Designing a minibinder against an ATP-binding cassette protein

The target was an ATP-binding cassette domain-containing protein from Actinomycetes, and the sequence used may represent a single domain. Its site consisted mainly of strands and adjoining loops, with helical residues alongside.

Target sequence: RTASAVSRTSVRVAGRLEQPMGAALVPGGRVLVTGPNGAGKSTLLRVLAGDLAPTSGSVTVGKDVRVRLVAQETPAWDEERTAAAVFEEHVRRVGADEAGVDDLGRPLPAPTLPSLGLLTAEAADTPVGRLSQGQQARLHLAMVLIERPHVLLLDEPTNHLSPALVDEMTEALQVTEQAVVVVTHDRQMLADLADWPRVELRTDAAAV

The starting minibinder, 68 residues long: MPRTVNNFPPEQQELAEEVFEEINEIVGEGPPLLLIFFFPPNFDEDDLEAFKKFLKEFLEEFKKQFKQ

Computed backbone of the complex, before any changes:
């Protein structure tokens, strides 16, 4: 509730020492999770999301904090439905009281999928089964964002994105109000986010 | 109340909880702290002392960075 501009409230990660790793996230915090393939990066995100218990270590989530994971694997949607239909049903499921308000306290209109800027209107009218993997990943992100997470966990969010979309994603992550934890191997994103605190996993060190 | 999921020996668990409490005091009233995790994959008796050292250094670094 004390969230402010990201530049003023960014979390600093201590734990880049040679030994066990840890991080603390406050509103607007940023963490890159790095390490070789097989080091447990996706497993760490699932543990942080509460989808798995840690084999060793501890996760503490603040009272009423919403943690949401955009996994590398997309959910199983009804492939015959359009992306817009899946999204609109999800918006209704989340409920109108989470729609947000404008500067005057008036309820904002429910977002449409194209209004989030993650998919074009043409893609939104496409059955999910005909979307590319990148388009399905962006649909998943859109569905997670309307749940208004305090902590957003992103597992390889740039897979299947063009370089231009990687740039757009990277810029969005730098200014978003959510605390963000990102697993990525995309070299452009890693370079652009080089000033983000890092949690580095080693093989076997992060294994369950 | 914060929610904790852990798999530490009791002594290490208590240390992690103490760190959470100190961090919460640093960030002020209420629980603005969103999430803390510690992922210490290599524990034996020597690693317990390394974990204590890590926690102290973590707290000191957090204090410096958060208050800037």
């Amino acid at each position: 509730r004390t969230a402010s501009a990201v530049s003023r409230t960014s979390v600093r990660v201590a734990g880049r020492l040679e030994q066990p790793m840890g991080a603390a996230l406050v509103p607007g915090g940023r963490v890159l999770v790095t390490g070789p393939n097989g080091a447990g990066k996706s497993t760490l995100l699932r543990v942080l999301a509460g989808d798995l218990a840690p084999t060793s270590g501890s996760v503490t989530v603040g009272k009423d904090v919403r943690v949401r994971l955009v996994a590398q694997e997309t959910p199983a949607w009804d492939e015959e439905r359009t992306a817009a239909a899946v999204f609109e049903e999800h918006v209704r499921r989340v409920g109108a009281d989470e729609a947000g308000v404008d500067d005057l306290g008036r309820p904002l209109p429910a977002p449409t999928l194209p209004s989030l800027g993650l998919l074009t209107a043409e893609a939104a009218d496409t059955p999910v089964g005909r979307l590319s993997q990148g388009q399905q990943a962006r649909l998943h992100l859109a569905m997670v964002l309307i749940e208004r997470p305090h902590v957003l966990l992103l597992d390889e969010p740039t897979n299947h994105l063009s370089p231009a979309l990687v740039d757009e994603m990277t810029e969005a992550l730098q200014v978003t109000e959510q605390a963000v934890v990102v697993v990525t191997h995309d070299r452009q994103m890693l370079a652009d986010l080089a000033d983000w605190p890092r949690v580095e996993l080693r093989t076997d060190a992060a294994a369950v | 109340m914060p929610r904790t999921v852990n798999n530490f020996p009791p002594e290490q668990q208590e240390l992690a909880e103490e760190v959470f409490e100190e961090i919460n005091e640093i960030v002020g009233e209420g629980p603005p702290l969103l999430l803390i995790f510690f992922f210490p994959p290599n524990f034996d008796e020597d690693d317990l002392e390394a974990f204590k050292k890590f926690l102290k250094e973590f707290l000191e670094e957090f204090k410096k960075q958060f208050k800037q």

All structures and outcomes described here were predicted by computation, and none was measured in an experiment.

At the start, the binder's first strand paired with target V59 and V61. Its second strand made backbone hydrogen bonds to two target segments, M21 to L25 and S58 to G62, while its second helix covered target A23, A24 and V26. Each variant was made by editing the running best binder and was compared with it.

The first variant, L34Y/Q65A, was predicted to be damaging. Binder L34 had rested against a largely nonpolar patch of target L25, V26, P27, V65, H150 and V151, whereas Q65, in the second helix, had no stable partner. The variant could not be placed reliably. Tyrosine may have been too bulky, although the edits were not separated.

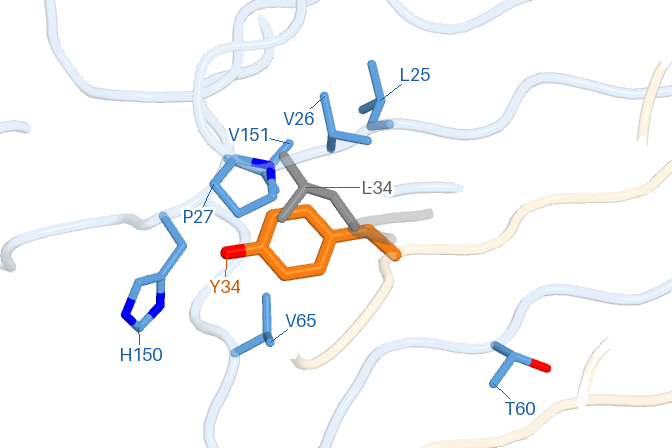
Binder edit L34Y, with the old side chain gray, the new one orange, and target residues including V26, P27 and H150 blue. The close-ups each come from a single predicted structure, whose polar contacts are dashed; the text counts only contacts that most of the models share.

F8N/I36E was also predicted to be damaging, and its position on the target was uncertain. Binder F8 had touched target G57 from a loop, and the backbone of I36 had bonded to target T60. Losing an aromatic contact or bringing a charge near nonpolar residues could each have been responsible.

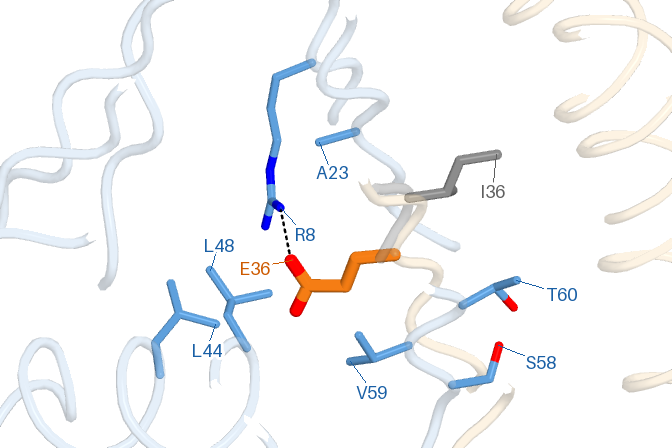
Binder edit I36E near target A23, L44, L48, V59 and T60.

I36A was predicted to be strongly advantageous and became the running best. The backbone at binder position 36 now paired with target A23 instead of T60, and the pose shifted. Binder L33 occupied the patch formerly held by L34, which gained a contact with target V59, and binder P40 reached target Q19. The small alanine probably allowed the second strand to adopt a better-fitting register, giving its neighbours new partners.

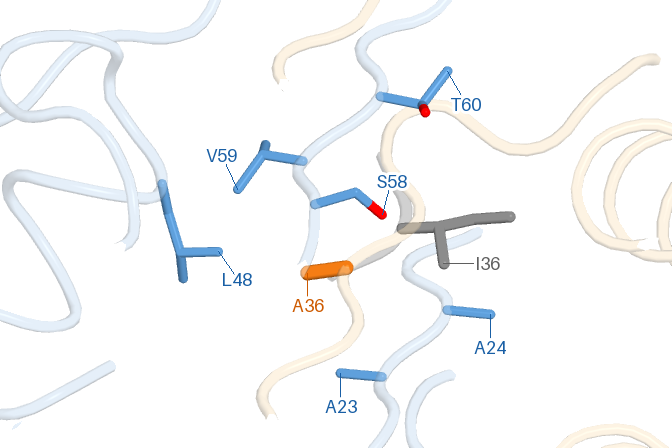
Binder edit I36A near target A23, V59 and T60.

For R3L/L33M, the predicted effect was damaging. Binder position 3, in the first strand, kept its backbone bond to target V61, and M33 retained the leucine's contacts while adding packing against target L25. These contacts did not explain the decline.

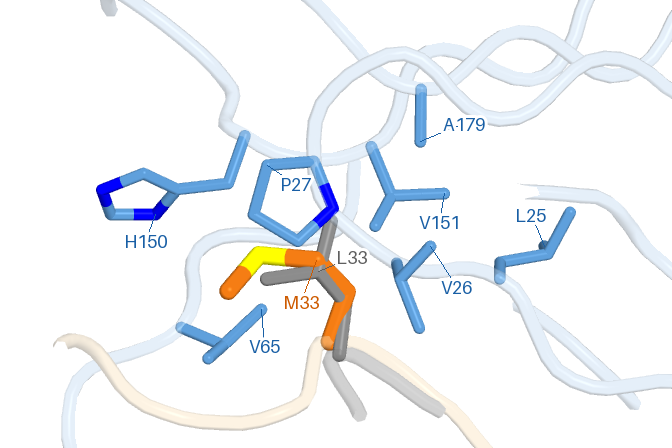
Binder edit L33M beside target L25, V26, P27, V65, H150 and V151.

N6S/F20W was predicted to be advantageous, and both edits were carried forward. Binder S6 lay against target S58 as the asparagine had. In the first helix, F20 had touched only target T60, whereas tryptophan extended over target V61 and G62 too. Broader coverage by the larger ring was a plausible cause, though neither edit was tested alone.

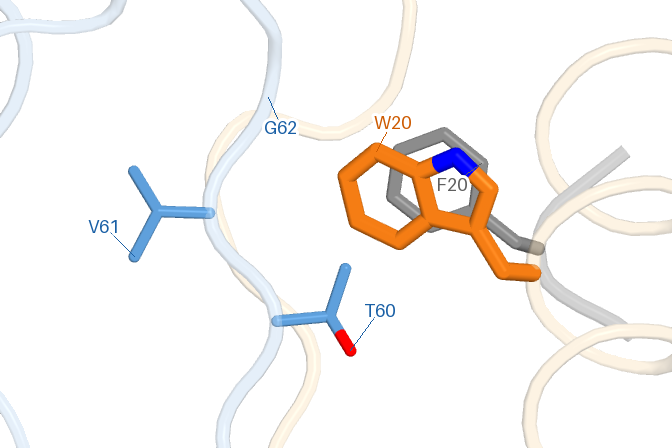
Binder edit F20W beside target T60, V61 and G62.

Next came L33H, predicted to be severely damaging. Histidine kept the backbone bonds to target L25 and G62 and touched the same patch as leucine. Elsewhere, binder V5 lost target P54 and binder W20 lost target G62, although the second helix gained contacts. In this background, the more polar ring may have disturbed the fit beyond its own site.

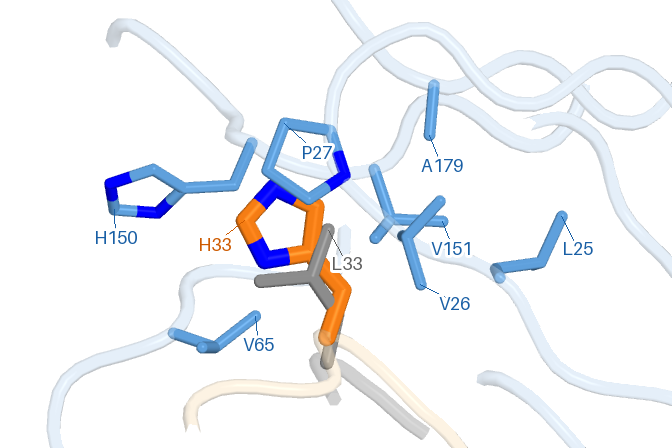
Binder edit L33H beside target V26, P27, V65, H150 and V151.

L35F/F66P was likewise predicted to be severely damaging. Binder F35 preserved the contacts with target A24 and T60, but P66 gave up a marginal contact with target V26, and binder V5, W20 and F37 each lost a partner. Proline might have distorted the end of the second helix, or phenylalanine might have crowded the second strand.

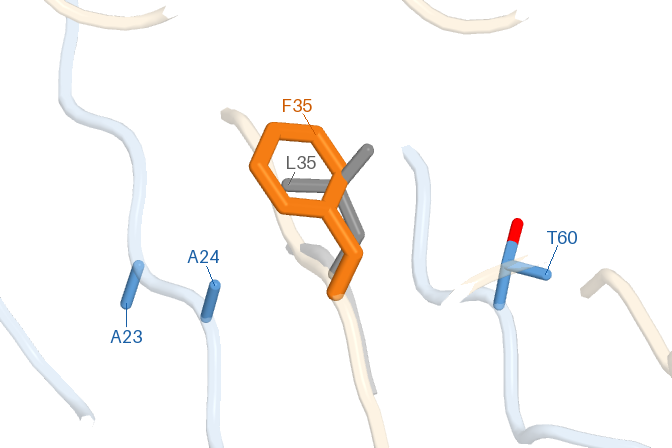
Binder edit L35F near target A23, A24 and T60.

The triple edit T4W/L33Y/P40L was predicted to be highly damaging and yielded no dependable model of the complex. Binder T4 had hydrogen-bonded to target T60, L33 had covered the patch around target V26, and P40 had nestled against the target loop from L17 to P20. All three side chains grew, so crowding was possible at any of these sites.

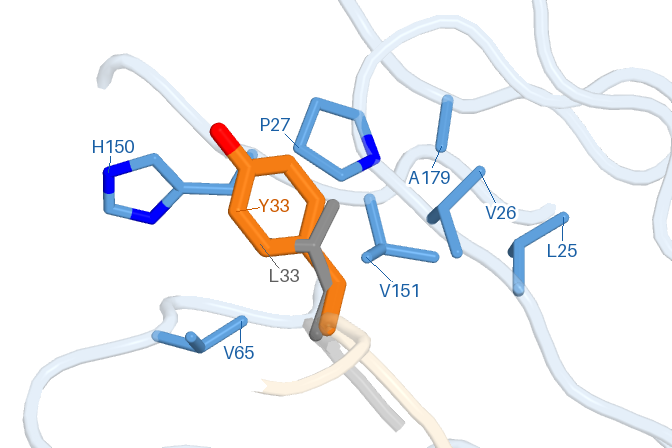
Binder edit L33Y beside target V26, P27, V65, H150 and V151.

With L33V/Q65S, the prediction was again severely damaging. Binder V33 touched target L25 but no longer reached H150 or V151, suggesting that valine was too short to span the patch. Binder S65 formed a new hydrogen bond to target T9, yet binder V5, W20 and F37 each lost an existing contact.

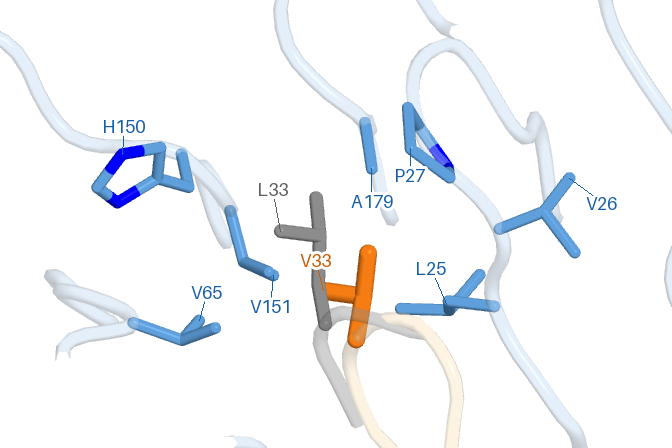
Binder edit L33V beside target L25, V26, P27, H150 and V151.

V5I/F39V was predicted to be advantageous and replaced the running best. Binder I5 kept its backbone bond to target V59 and its contact with target A53, while trading target P54 for G50. In the loop after the second strand, V39 still met target P20 and now also rested against target S56, as did binder F8. Either branched nonpolar side chain may have improved the local fit without upsetting backbone pairing.

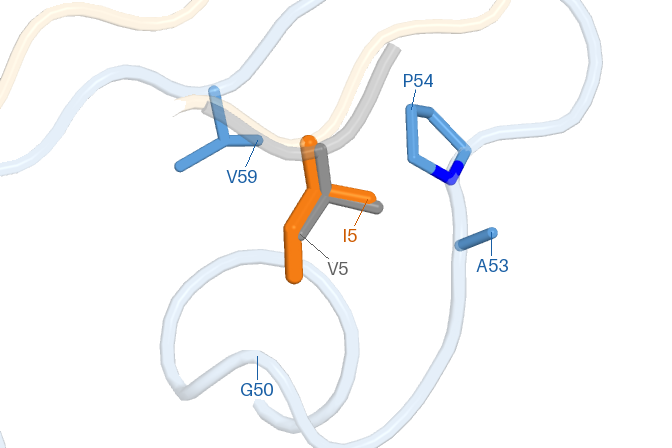
Binder edit V5I near target G50, A53, P54 and V59.

L33H, tried in this new background, was predicted to be damaging. Histidine lost the backbone bond to target L25, and of the patch it retained only target V26. Binder N7 also exchanged its hydrogen bond to target T55 for one to P54. Here the ring appeared to sit poorly where leucine had fitted.

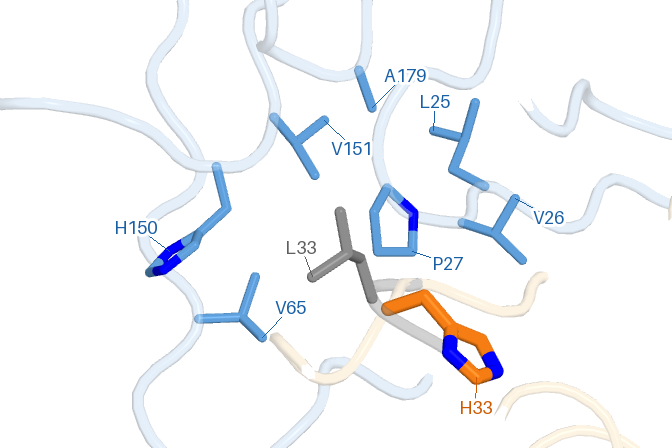
Binder edit L33H near target L25, V26, P27, V65 and H150.

P31K/L33H/F66Y was predicted to be advantageous, and all three edits were kept. This time H33 held both backbone bonds and all of the leucine's packing contacts. Binder K31, at a loop position previously without a stable partner, grazed target P27. Binder Y66 settled against target A3, which phenylalanine had only brushed, and made a backbone hydrogen bond to target R1. Since histidine alone had twice been unfavorable, the accompanying edits probably accommodated it or outweighed its cost.

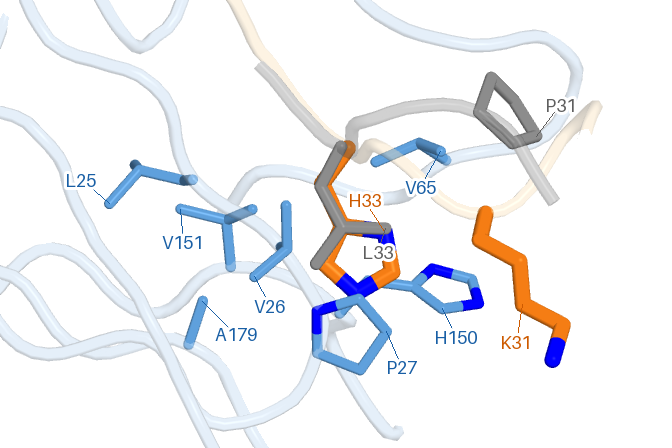
Binder edits L33H and P31K near target V26, P27, V65, H150 and V151.

The prediction for R3L/F58A was severely damaging, with no trustworthy placement of the binder. Binder R3 had bonded to target V61 through its backbone, while F58 had spread from the second helix across target A5, G22, A23 and A24. Alanine could hardly replace a ring lying over such small residues. However, R3L had appeared in another unfavorable variant and may have shared the blame.

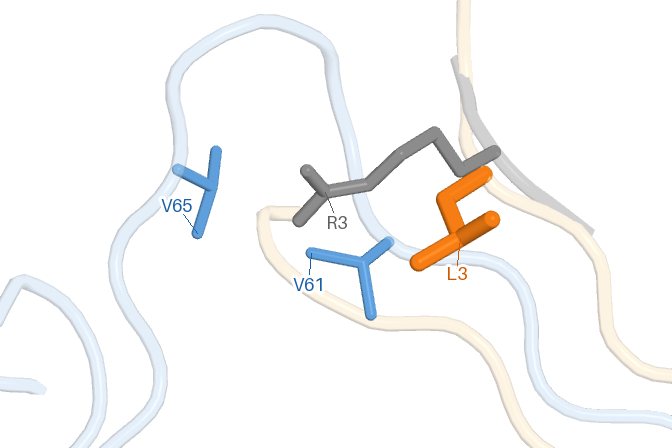
Binder edit R3L near target V61 and V65.

W20F/H33L/Q65N was predicted to be tolerated, with essentially no change, so the running best stood. Binder F20 lost target G62, L33 kept only its backbone bond to that residue, and N65 lacked the glutamine's hydrogen bond to target A5. Binder P32 moved onto target P27 and V65, perhaps compensating. Tryptophan and histidine were thus not indispensable in this combination.

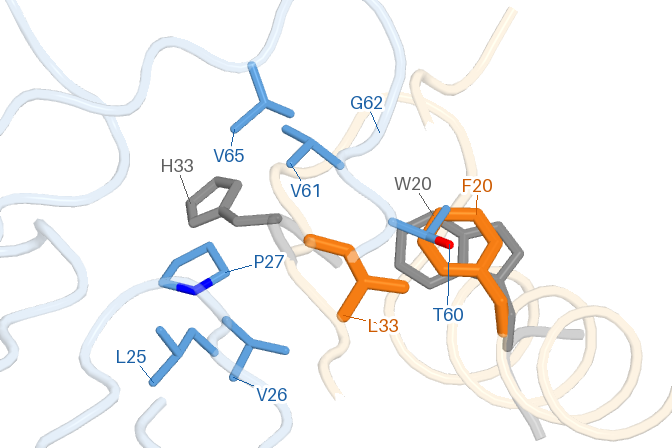
Binder edits H33L and W20F near target V26, P27, T60, G62 and V65.

F38Y/F54W was predicted to be highly damaging. Binder F38, in the second strand, had sat among target M21, L44, V47, P54 and V59. Tyrosine kept only M21 of these and turned toward target S56 and V208, while binder V39 lost its packing. Binder W54, in the second helix, retained its partners. This suggested that the nonpolar pocket disfavored a hydroxyl group, although a cost from tryptophan could not be excluded.

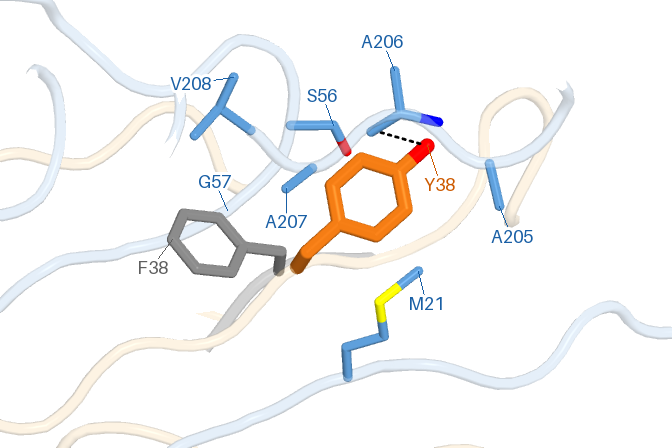
Binder edit F38Y near target M21, S56 and V208.

The single edit L34A was predicted to be damaging. Alanine preserved the backbone bond to target L25 and still touched target L25 and V61, but fell short of target L48 and V59. Backbone pairing apparently could not make up for the lost nonpolar reach.

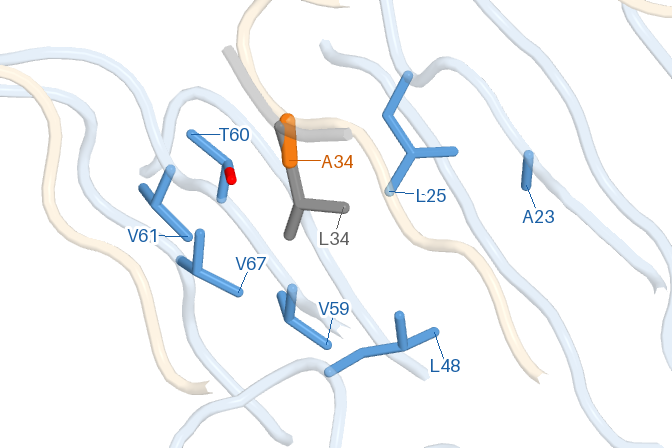
Binder edit L34A near target L25, L48, V59 and V61.

The overall best design carried V5I/N6S/F20W/P31K/L33H/I36A/F39V/F66Y. Together these edits were predicted to be strongly advantageous over the start, and the interface was modelled with confidence.

Its sequence: MPRTISNFPPEQQELAEEVWEEINEIVGEGKPHLLAFFVPPNFDEDDLEAFKKFLKEFLEEFKKQYKQ

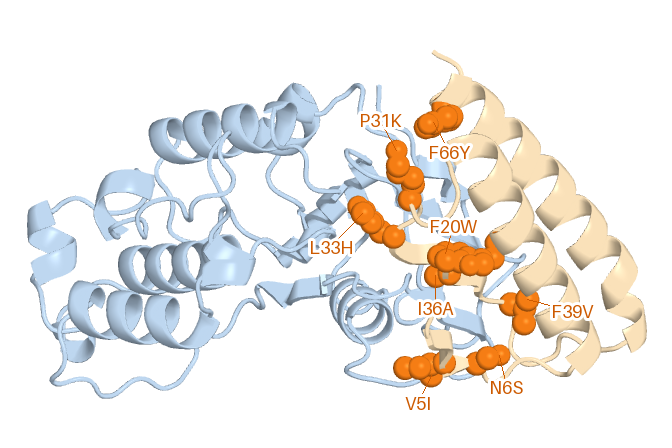
The whole final complex, with the target pale blue, the binder pale orange, and side chains that differ from the start as orange spheres.

The predictions favored a binder whose first strand paired with target G57 to V61 and whose second strand bridged target M21 to L25 and S58 to G62. The clearest preferences were for a small alanine at binder position 36 and a longer leucine at 34, reaching target L48. Less directly, they favored phenylalanine at 38 in the pocket by target L44 and V47, phenylalanine at 58 over target G22 to A24, branched nonpolar residues at 5 and 39, and an aromatic ring at 20. Binder position 33 suited leucine, or histidine only alongside the edits at 31 and 66. The predictions argued against shortening L34 or introducing H33 alone and, from combined edits only, against a hydroxyl at 38, a charge at 36, loss of the ring at 58, and larger aromatic side chains at 33 to 35.